The target is a DUF6985 domain-containing protein from Gammaproteobacteria.

Target sequence: MELIRNLDDANMGEVYWRLYRRYISLFIENEADDAYAWRCARALDELDDAVIERLCAASLRYRAARLERLGESAEEVAPARGVLERIEPGELIVPDPEQGDEAVIHLSLNCEWDREHGMEWIVRGGEVLYVGPFHGEDPWRDFTVKEPWNYA

Starting minibinder sequence: MSEENIPPENKEEIAELEELLEAMIEQREYQRETGDYGSVEEELENTTFEDVLANPDPISLLPGFNYPQLSNLIRDARAKIRELQ

The predicted pose of the binder on its target:
């Protein structure tokens, strides 16, 4: 099982995501090299249960806020990890590295509660930095002050 | 991927898929460049890659997809091209 496969000269390929037991899209921004892409793919592969639980909990906060804005009641999802069934993983986005060779997990996803905007996850150093609608966030920006749409 | 590896019966279909794939990538890059990551049109909310291929003008659908949907369509188009090779 190759972690990255079908990488082409337009910087697109596929990466295996163990959580979903399938390959998802891989996009490498600009001319970031394959070694860095591999580091990000490995970070995705090594995503631990605690980080996954935080991502799921944050995704449920996003879902609750969206449904409330739409005036809809929410079916309870317990445990939080059950939210994974309502999410379709899309793509791992590999940016140009800006903090040495530190990997980042930057994902675009679809979700059943906001098909209009989708969802974005950003994780660095085991920290969940962003969970919210897909805005094309800069994964290297400062996330310590959280906007109302960041549910991390 | 050289032309010598492509079954002759699939060459035209692959060429059409490559044109569609290029348009998908261009639409997604436009969204990235403008910062407008799109919102899905109601009619396209549950549209699959197979539905796009069945449309007589598939490229005309592309502005109606958001960024994550375009990413999924690109994945599926690339997979189909490899299957035909």
């Amino acid at each position: 099982m190759e972690l990255i496969r079908n990488l082409d000269d337009a910087n697109m390929g596929e990466v295996y995501w163990r959580l979903y037991r399938r390959y998802i899209s891989l996009f490498i921004e600009n001319e970031a090299d394959d070694a860095y892409a591999w580091r990000c793919a490995r970070a995705l592969d090594e995503l631990d249960d605690a980080v996954i639980e935080r991502l799921c909990a944050a995704s449920l906060r996003y879902r609750a806020a969206r449904l409330e804005r739409l005036g809809e009641s929410a079916e309870e999802v317990a445990p939080a990890r059950g939210v994974l069934e309502r999410i379709e993983p899309g793509e791992l986005i590999v940016p140009d590295p800006e903090q040495g060779d530190e990997a980042v997990i930057h994902l675009s996803l679809n979700c059943e509660w906001d098909r209009e905007h989708g969802m974005e996850w950003i994780v660095r150093g085991g920290e969940v930095l962003y969970v919210g609608p897909f805005h094309g966030e800069d994964p290297w920006r400062d996330f310590t002050v959280k906007e109302p749409w960041n549910y991390a | 991927m050289s032309e010598e590896n492509i079954p002759p019966e699939n060459k035209e279909e692959i060429a059409e898929l490559e044109e569609l794939l290029e348009a998908m990538i261009e639409q997604r890059e436009y969204q990235r460049e403008t910062g407008d990551y799109g919102s899905v049109e109601e009619e396209l909310e549950n549209t699959t890659f197979e539905d796009v291929l069945a449309n007589p003008d598939p490229i005309s659908l592309l502005p109606g997809f958001n960024y994550p949907q375009l990413s999924n369509l690109i994945r599926d188009a690339r997979a189909k091209i490899r299957e035909l090779q």

All structures and binding effects here are computed, and only experiments could confirm them.

For the S39→H/N66→E/N72→K variant, predicted binding is far worse than for the starting design. Before the edits, binder loop residue S39 rests against target E116, binder N66 hydrogen-bonds to the backbone of target R115 and E116, and binder N72, in helix 4, only grazes the target. The variant cannot be placed reliably. A glutamate near target E116 may be repelled, but the three edits cannot be judged separately.

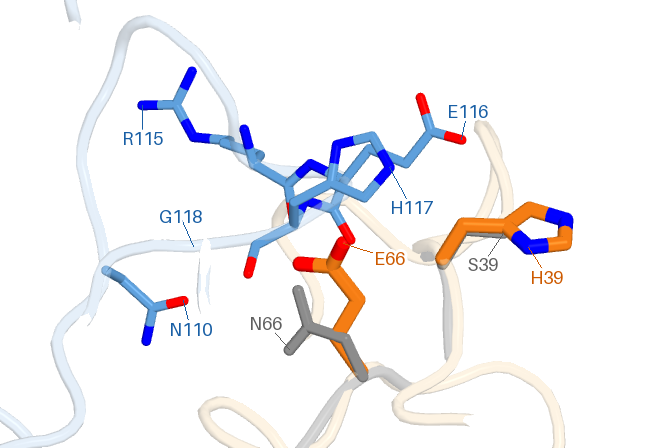
N66→E and S39→H near target R115, E116 and H117, with the variant laid onto the earlier pose; old side chains are gray, new ones orange and target residues blue. Here and below, any dashes link polar atoms that lie close in one sampled model; the text counts only contacts that most of the models share.

Adding P68→H to the starting binder should leave predicted binding about the same. In helix 4, the proline lies against target F134. Histidine instead reaches target L109, N110, H117 and G118, hydrogen-bonding to N110. These gains may be offset elsewhere: binder S39 leaves target E116, and binder N66 and S71 lose their hydrogen bonds to target R115 and E91, respectively.

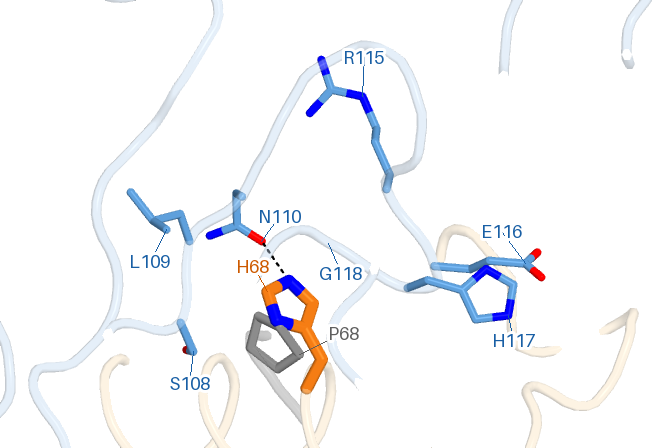
P68→H with target L109, N110, H117 and G118.

According to the prediction, E33→K/Y37→K/P68→F binds about as well as the starting design. Binder position 33, in helix 1, goes from no steady contact to brushing target E29. Binder loop residue Y37 covers target F134, H135 and G136, whereas lysine keeps F134 and H135 and bonds to the latter's backbone. Binder F68 adds target H117 and G118 to its F134 contact, but binder S39 and V40 slip off target E116. The interface seems rearranged without net benefit.

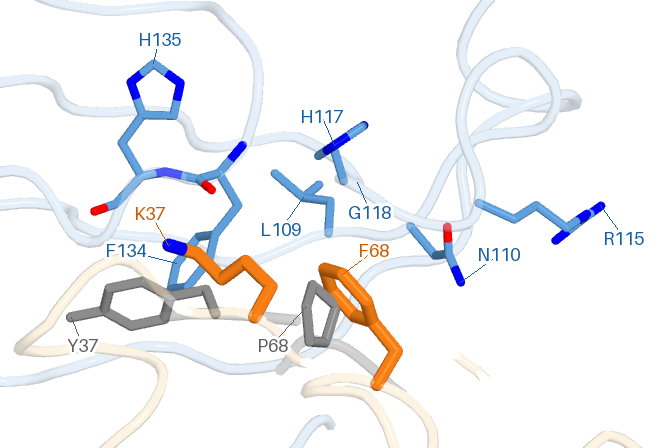
P68→F and Y37→K with target H117, G118, F134 and H135.

Predicted affinity with R78→F declines from that of the starting design. This helix 4 arginine forms a salt bridge with target D8, hydrogen-bonds to the backbone of target N6 and leans on target M12. Phenylalanine has neither the charge nor the hydrogen-bond donors, which may be why the variant has no dependable pose.

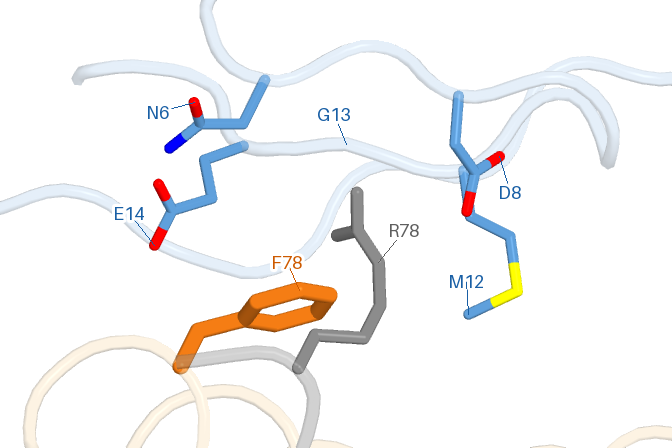
R78→F with target N6, D8 and M12.

For the R82→M variant, the modelled interface binds worse. Binder R82 sits a turn further along helix 4, against target N6, and with methionine the binder's placement becomes uncertain. That modest contact hardly explains the decline, though the positive charge may help near the target's acidic side chains.

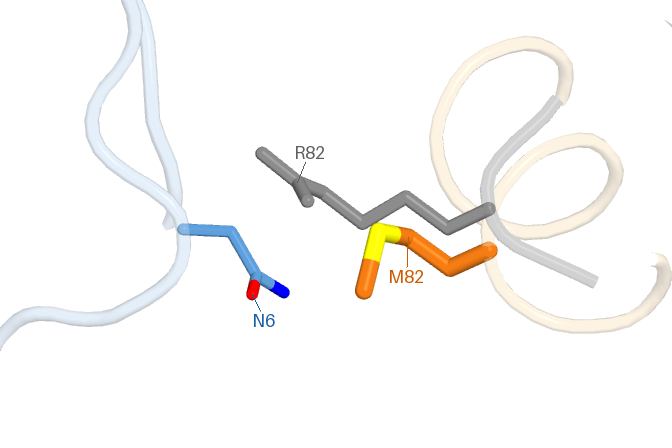
R82→M beside target N6.

Adding N66→Q is expected to weaken binding. The binder's asparagine hydrogen-bonds to the backbone of target R115 and E116, while the glutamine variant has no trustworthy pose. Glutamine carries the same amide on a chain one carbon longer. Backbone partners have little freedom to adjust, so reach probably matters here as much as chemistry.

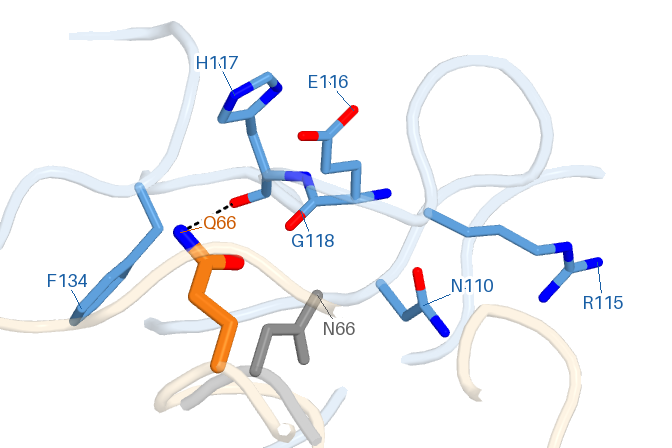
N66→Q with target N110, R115, E116 and H117.

The prediction has R78→I binding worse than the starting design, with no clear placement on the target. Isoleucine might suit target M12, but it cannot replace the arginine's polar bonds to target N6 and D8. Both an aromatic and an aliphatic replacement now fall short, suggesting that hydrophobic contact is not enough here.

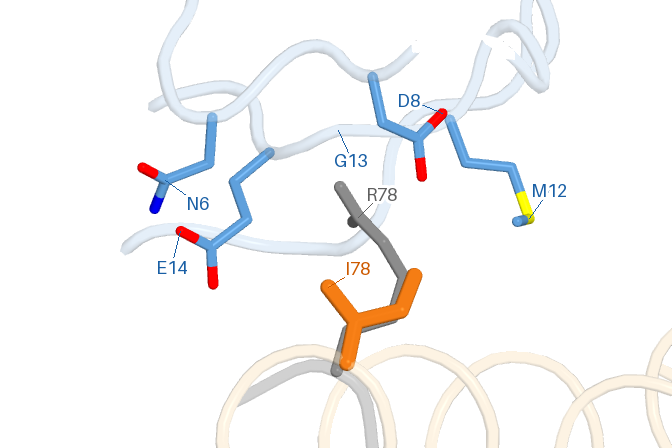
R78→I with target N6, D8, M12 and E14.

Computed affinity with S39→N shows no real departure from the starting design. Asparagine rests against target E116 just as serine does, so this binder loop position appears to accept a somewhat larger polar group without profiting from it.

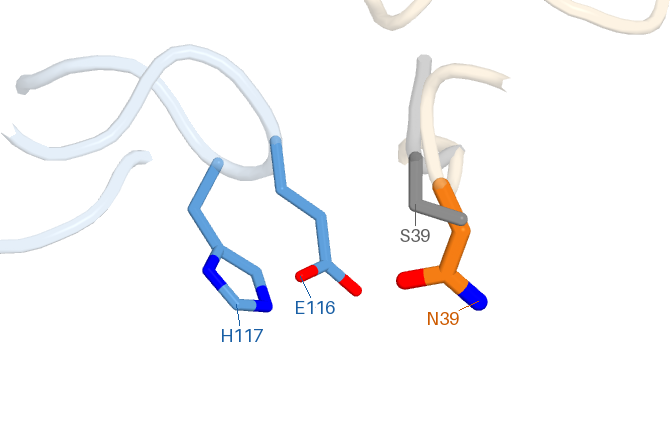
S39→N beside target E116 and H117.

For the E45→Y variant, predicted binding is far better, and it becomes the best design so far. The binder's loop glutamate touches target R115, whereas tyrosine lies against both R115 and E116. Elsewhere, binder Y67 gains a hydrogen bond to target E91 and packing against target I93 and S108. A broad ring can cover the carbon stems of charged side chains, and removing a negative charge near target E116 may also help. Y45 is carried forward.

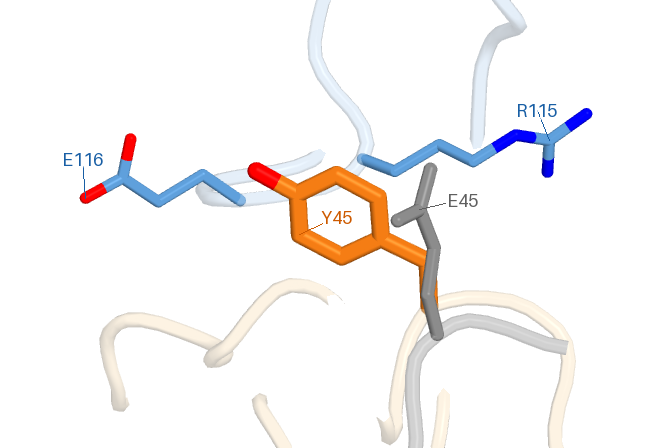
E45→Y beside target R115 and E116.

Adding R75→N to this design should, by the prediction, weaken binding. Binder R75, in helix 4, pairs with target E88 in the starting design, but with Y45 present it only skims target S25, E88 and P89. Asparagine settles against target S25, and binder R78 gains a hydrogen bond to the backbone of target G13. These contacts do not explain the decline.

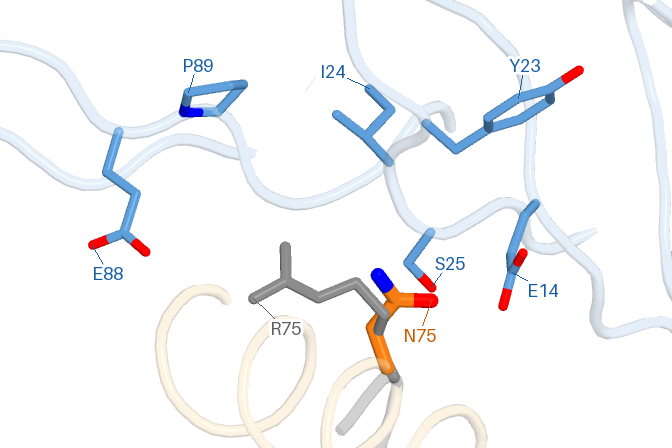
R75→N with target S25, E88 and P89.

According to the prediction, V40→A/Y67→F/P68→D binds far worse than the best design so far, and its pose is unresolved. Binder V40 shares a backbone hydrogen bond with target E116, which alanine could in principle keep. Y67→F removes the hydroxyl that bonds to target E91, and P68→D puts a charge where proline meets target S108, L109 and F134. The two helix 4 edits are chemically the likelier causes, but neither is tested alone.

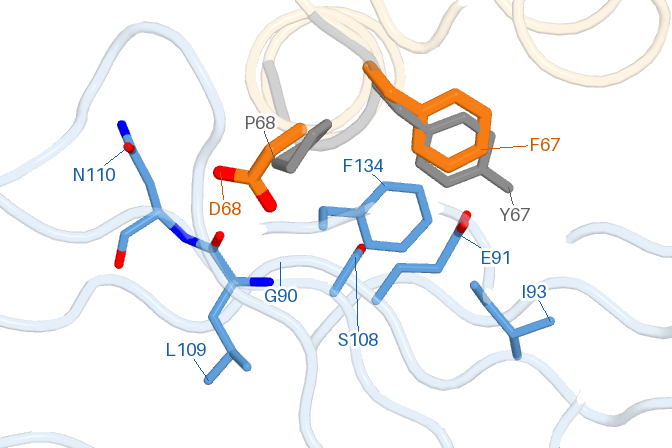
P68→D and Y67→F with target E91, S108, L109 and F134.

Predicted affinity with P68→F alone falls far below that of the best design so far. The ring keeps target L109 but trades S108 and F134 for N110, H117 and G118. Although binder I74 gains target M12, binder V40 loses its backbone bond to target E116, binder Y45 leaves target R115, and binder Y67 loses its bond to target E91. The bulk probably disturbs the fit that accompanies Y45, which could explain why large residues at 68 seem harmless in the earlier variants.

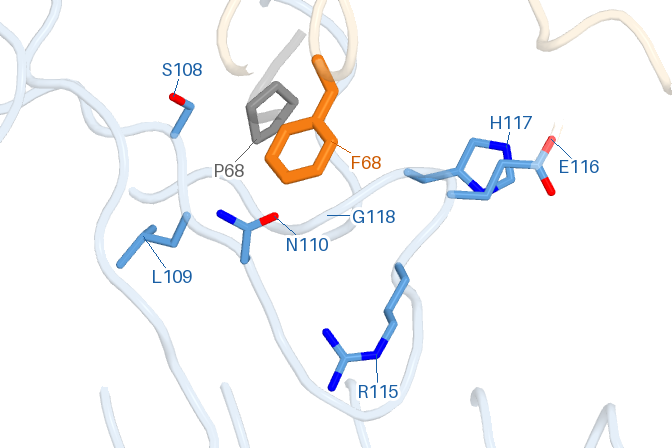
P68→F with target S108, L109, N110, H117 and G118.

For the Y37→M variant, the modelled interface binds about the same, and Y37 stays. Methionine touches target H117 and F134, where tyrosine spans F134 to G136. Binder Y45 and N66 gain contact with target N110, and binder E42 with target R115, but target E116 loses its packing with Y45 and its hydrogen bonds to binder V40 and N66. The exchange appears roughly even.

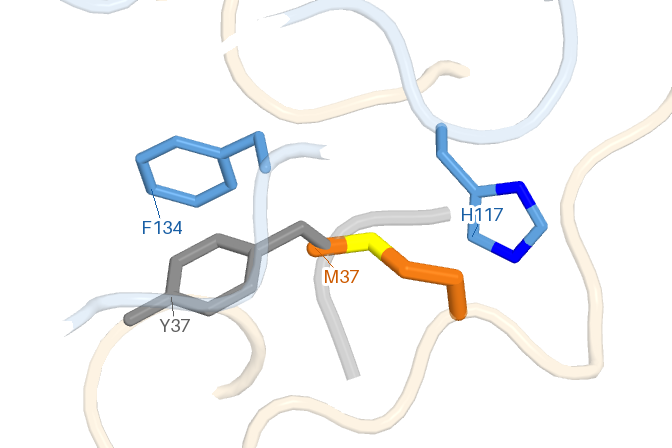
Y37→M beside target H117 and F134, with the old binder laid onto the new pose.

Adding N46→W/Y67→Q/R78→E is predicted to make binding far weaker, and no reliable complex emerges. The edits replace a binder loop asparagine that hydrogen-bonds to target R115, remove the tyrosine that engages target E91, I93, S108 and F134, and reverse the charge facing target D8. Repulsion from D8 would fit the other results at binder position 78, but any of these edits could contribute.

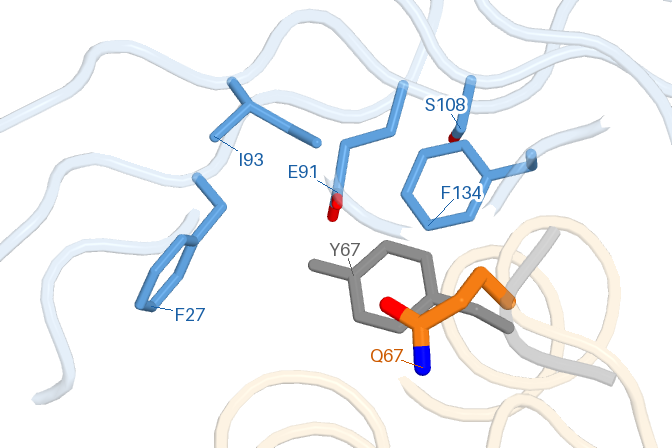
Y67→Q with target E91, I93, S108 and F134.

In the prediction, R75→F binds better than the best design so far and takes its place. Where arginine only skims the surface, phenylalanine lies against target strand residues E14, Y23, I24 and S25, and neighbouring binder I74 gains contact with target M12. This patch seems to suit a broad, flat ring better than a flexible arginine or a short asparagine. F75 is carried forward with Y45.

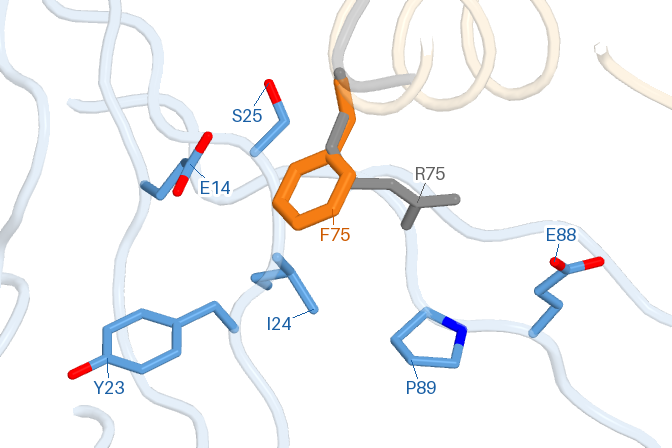
R75→F with target E14, Y23, I24 and S25.

Expected affinity with S39→I is essentially unchanged, and the edit is not kept. In the best design so far, binder S39 hydrogen-bonds to target E116. Isoleucine exchanges that bond for packing against the same residue, apparently at little net cost.

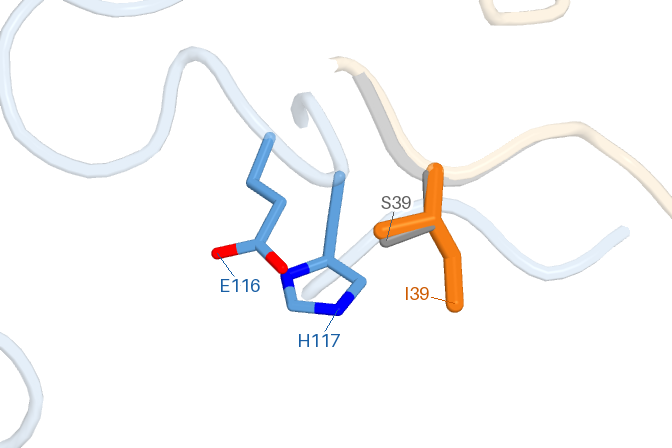
S39→I beside target E116 and H117.

For the Y37→R/I74→P/R78→M variant, computed binding is far worse, with no credible pose. The binder gives up the ring that covers target F134 to G136, the isoleucine on target M12 and the arginine that bonds to target N6 and D8. A proline in the middle of helix 4 may also distort it, since proline cannot donate a backbone hydrogen bond. Each edit's share of the loss is unknown.

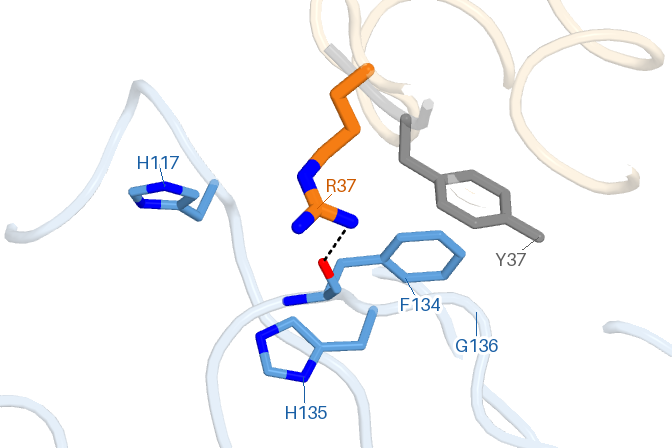
Y37→R with target F134, H135 and G136.

Adding R28→Q/S39→I/V40→A is predicted to tighten binding, and all three edits are kept. In helix 1, binder R28 touches target F27 and forms a salt bridge with target E91, while glutamine only brushes M12 and E91. Binder I39 again swaps a hydrogen bond for packing on target E116, and binder A40 retains valine's packing and backbone bond there.

New hydrogen bonds join binder Y45 to target E116 and binder S71 to target S25, and binder Y67 shifts its packing from target I93 to E91. Meanwhile, binder R32 loses a salt bridge with target E29, and binder F75 leaves target S25. Because S39→I alone changes little, the gain presumably involves the other edits or the combination.

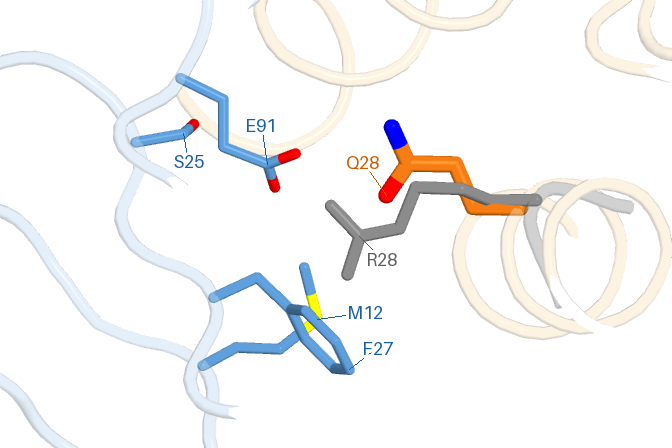
R28→Q with target M12, S25, F27 and E91.

The best design overall carries R28→Q/S39→I/V40→A/E45→Y/R75→F. It is predicted to bind far better than the starting design, and its interface is modelled with confidence.

Final sequence: MSEENIPPENKEEIAELEELLEAMIEQQEYQRETGDYGIAEEELYNTTFEDVLANPDPISLLPGFNYPQLSNLIFDARAKIRELQ

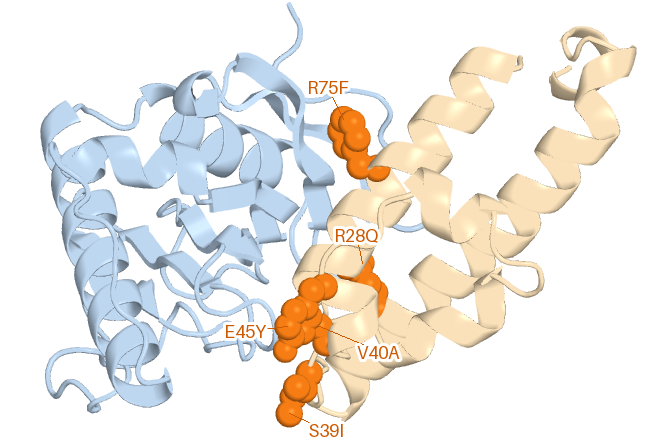
The whole final complex, with the target pale blue, the binder pale orange and side chains that differ from the start as orange spheres.

The predictions favor a binder that holds the target's R115 and E116 with loop residues while laying helix 4 across the target's strands. In the binder's loops, they prefer tyrosine to glutamate at 45 and asparagine to glutamine at 66. Position 40 bonds through its backbone with either valine or alanine. Position 39 accepts serine, asparagine or isoleucine, and either tyrosine or methionine at 37 can cover target F134.

Along binder helix 4, the favored set is tyrosine at 67 for target E91, a compact proline at 68 against target S108, L109 and F134, phenylalanine at 75 over target Y23 and I24, and arginines at 78 and 82. In the final model, both arginines form salt bridges with target E14, and R78 keeps its bonds to target N6 and D8. Binder S71 and N72 add hydrogen bonds to target E91 and E88, while binder I25 and I74 cover target M12.

The predictions argue most directly against hydrophobic replacements at binder positions 78 and 82, a longer amide at 66, asparagine at 75, and a bulky ring at 68 once Y45 is present. Acidic residues at 66, 68 or 78, loss of the tyrosine at 67 and proline at 74 also look unfavorable, although that evidence comes only from variants with several edits.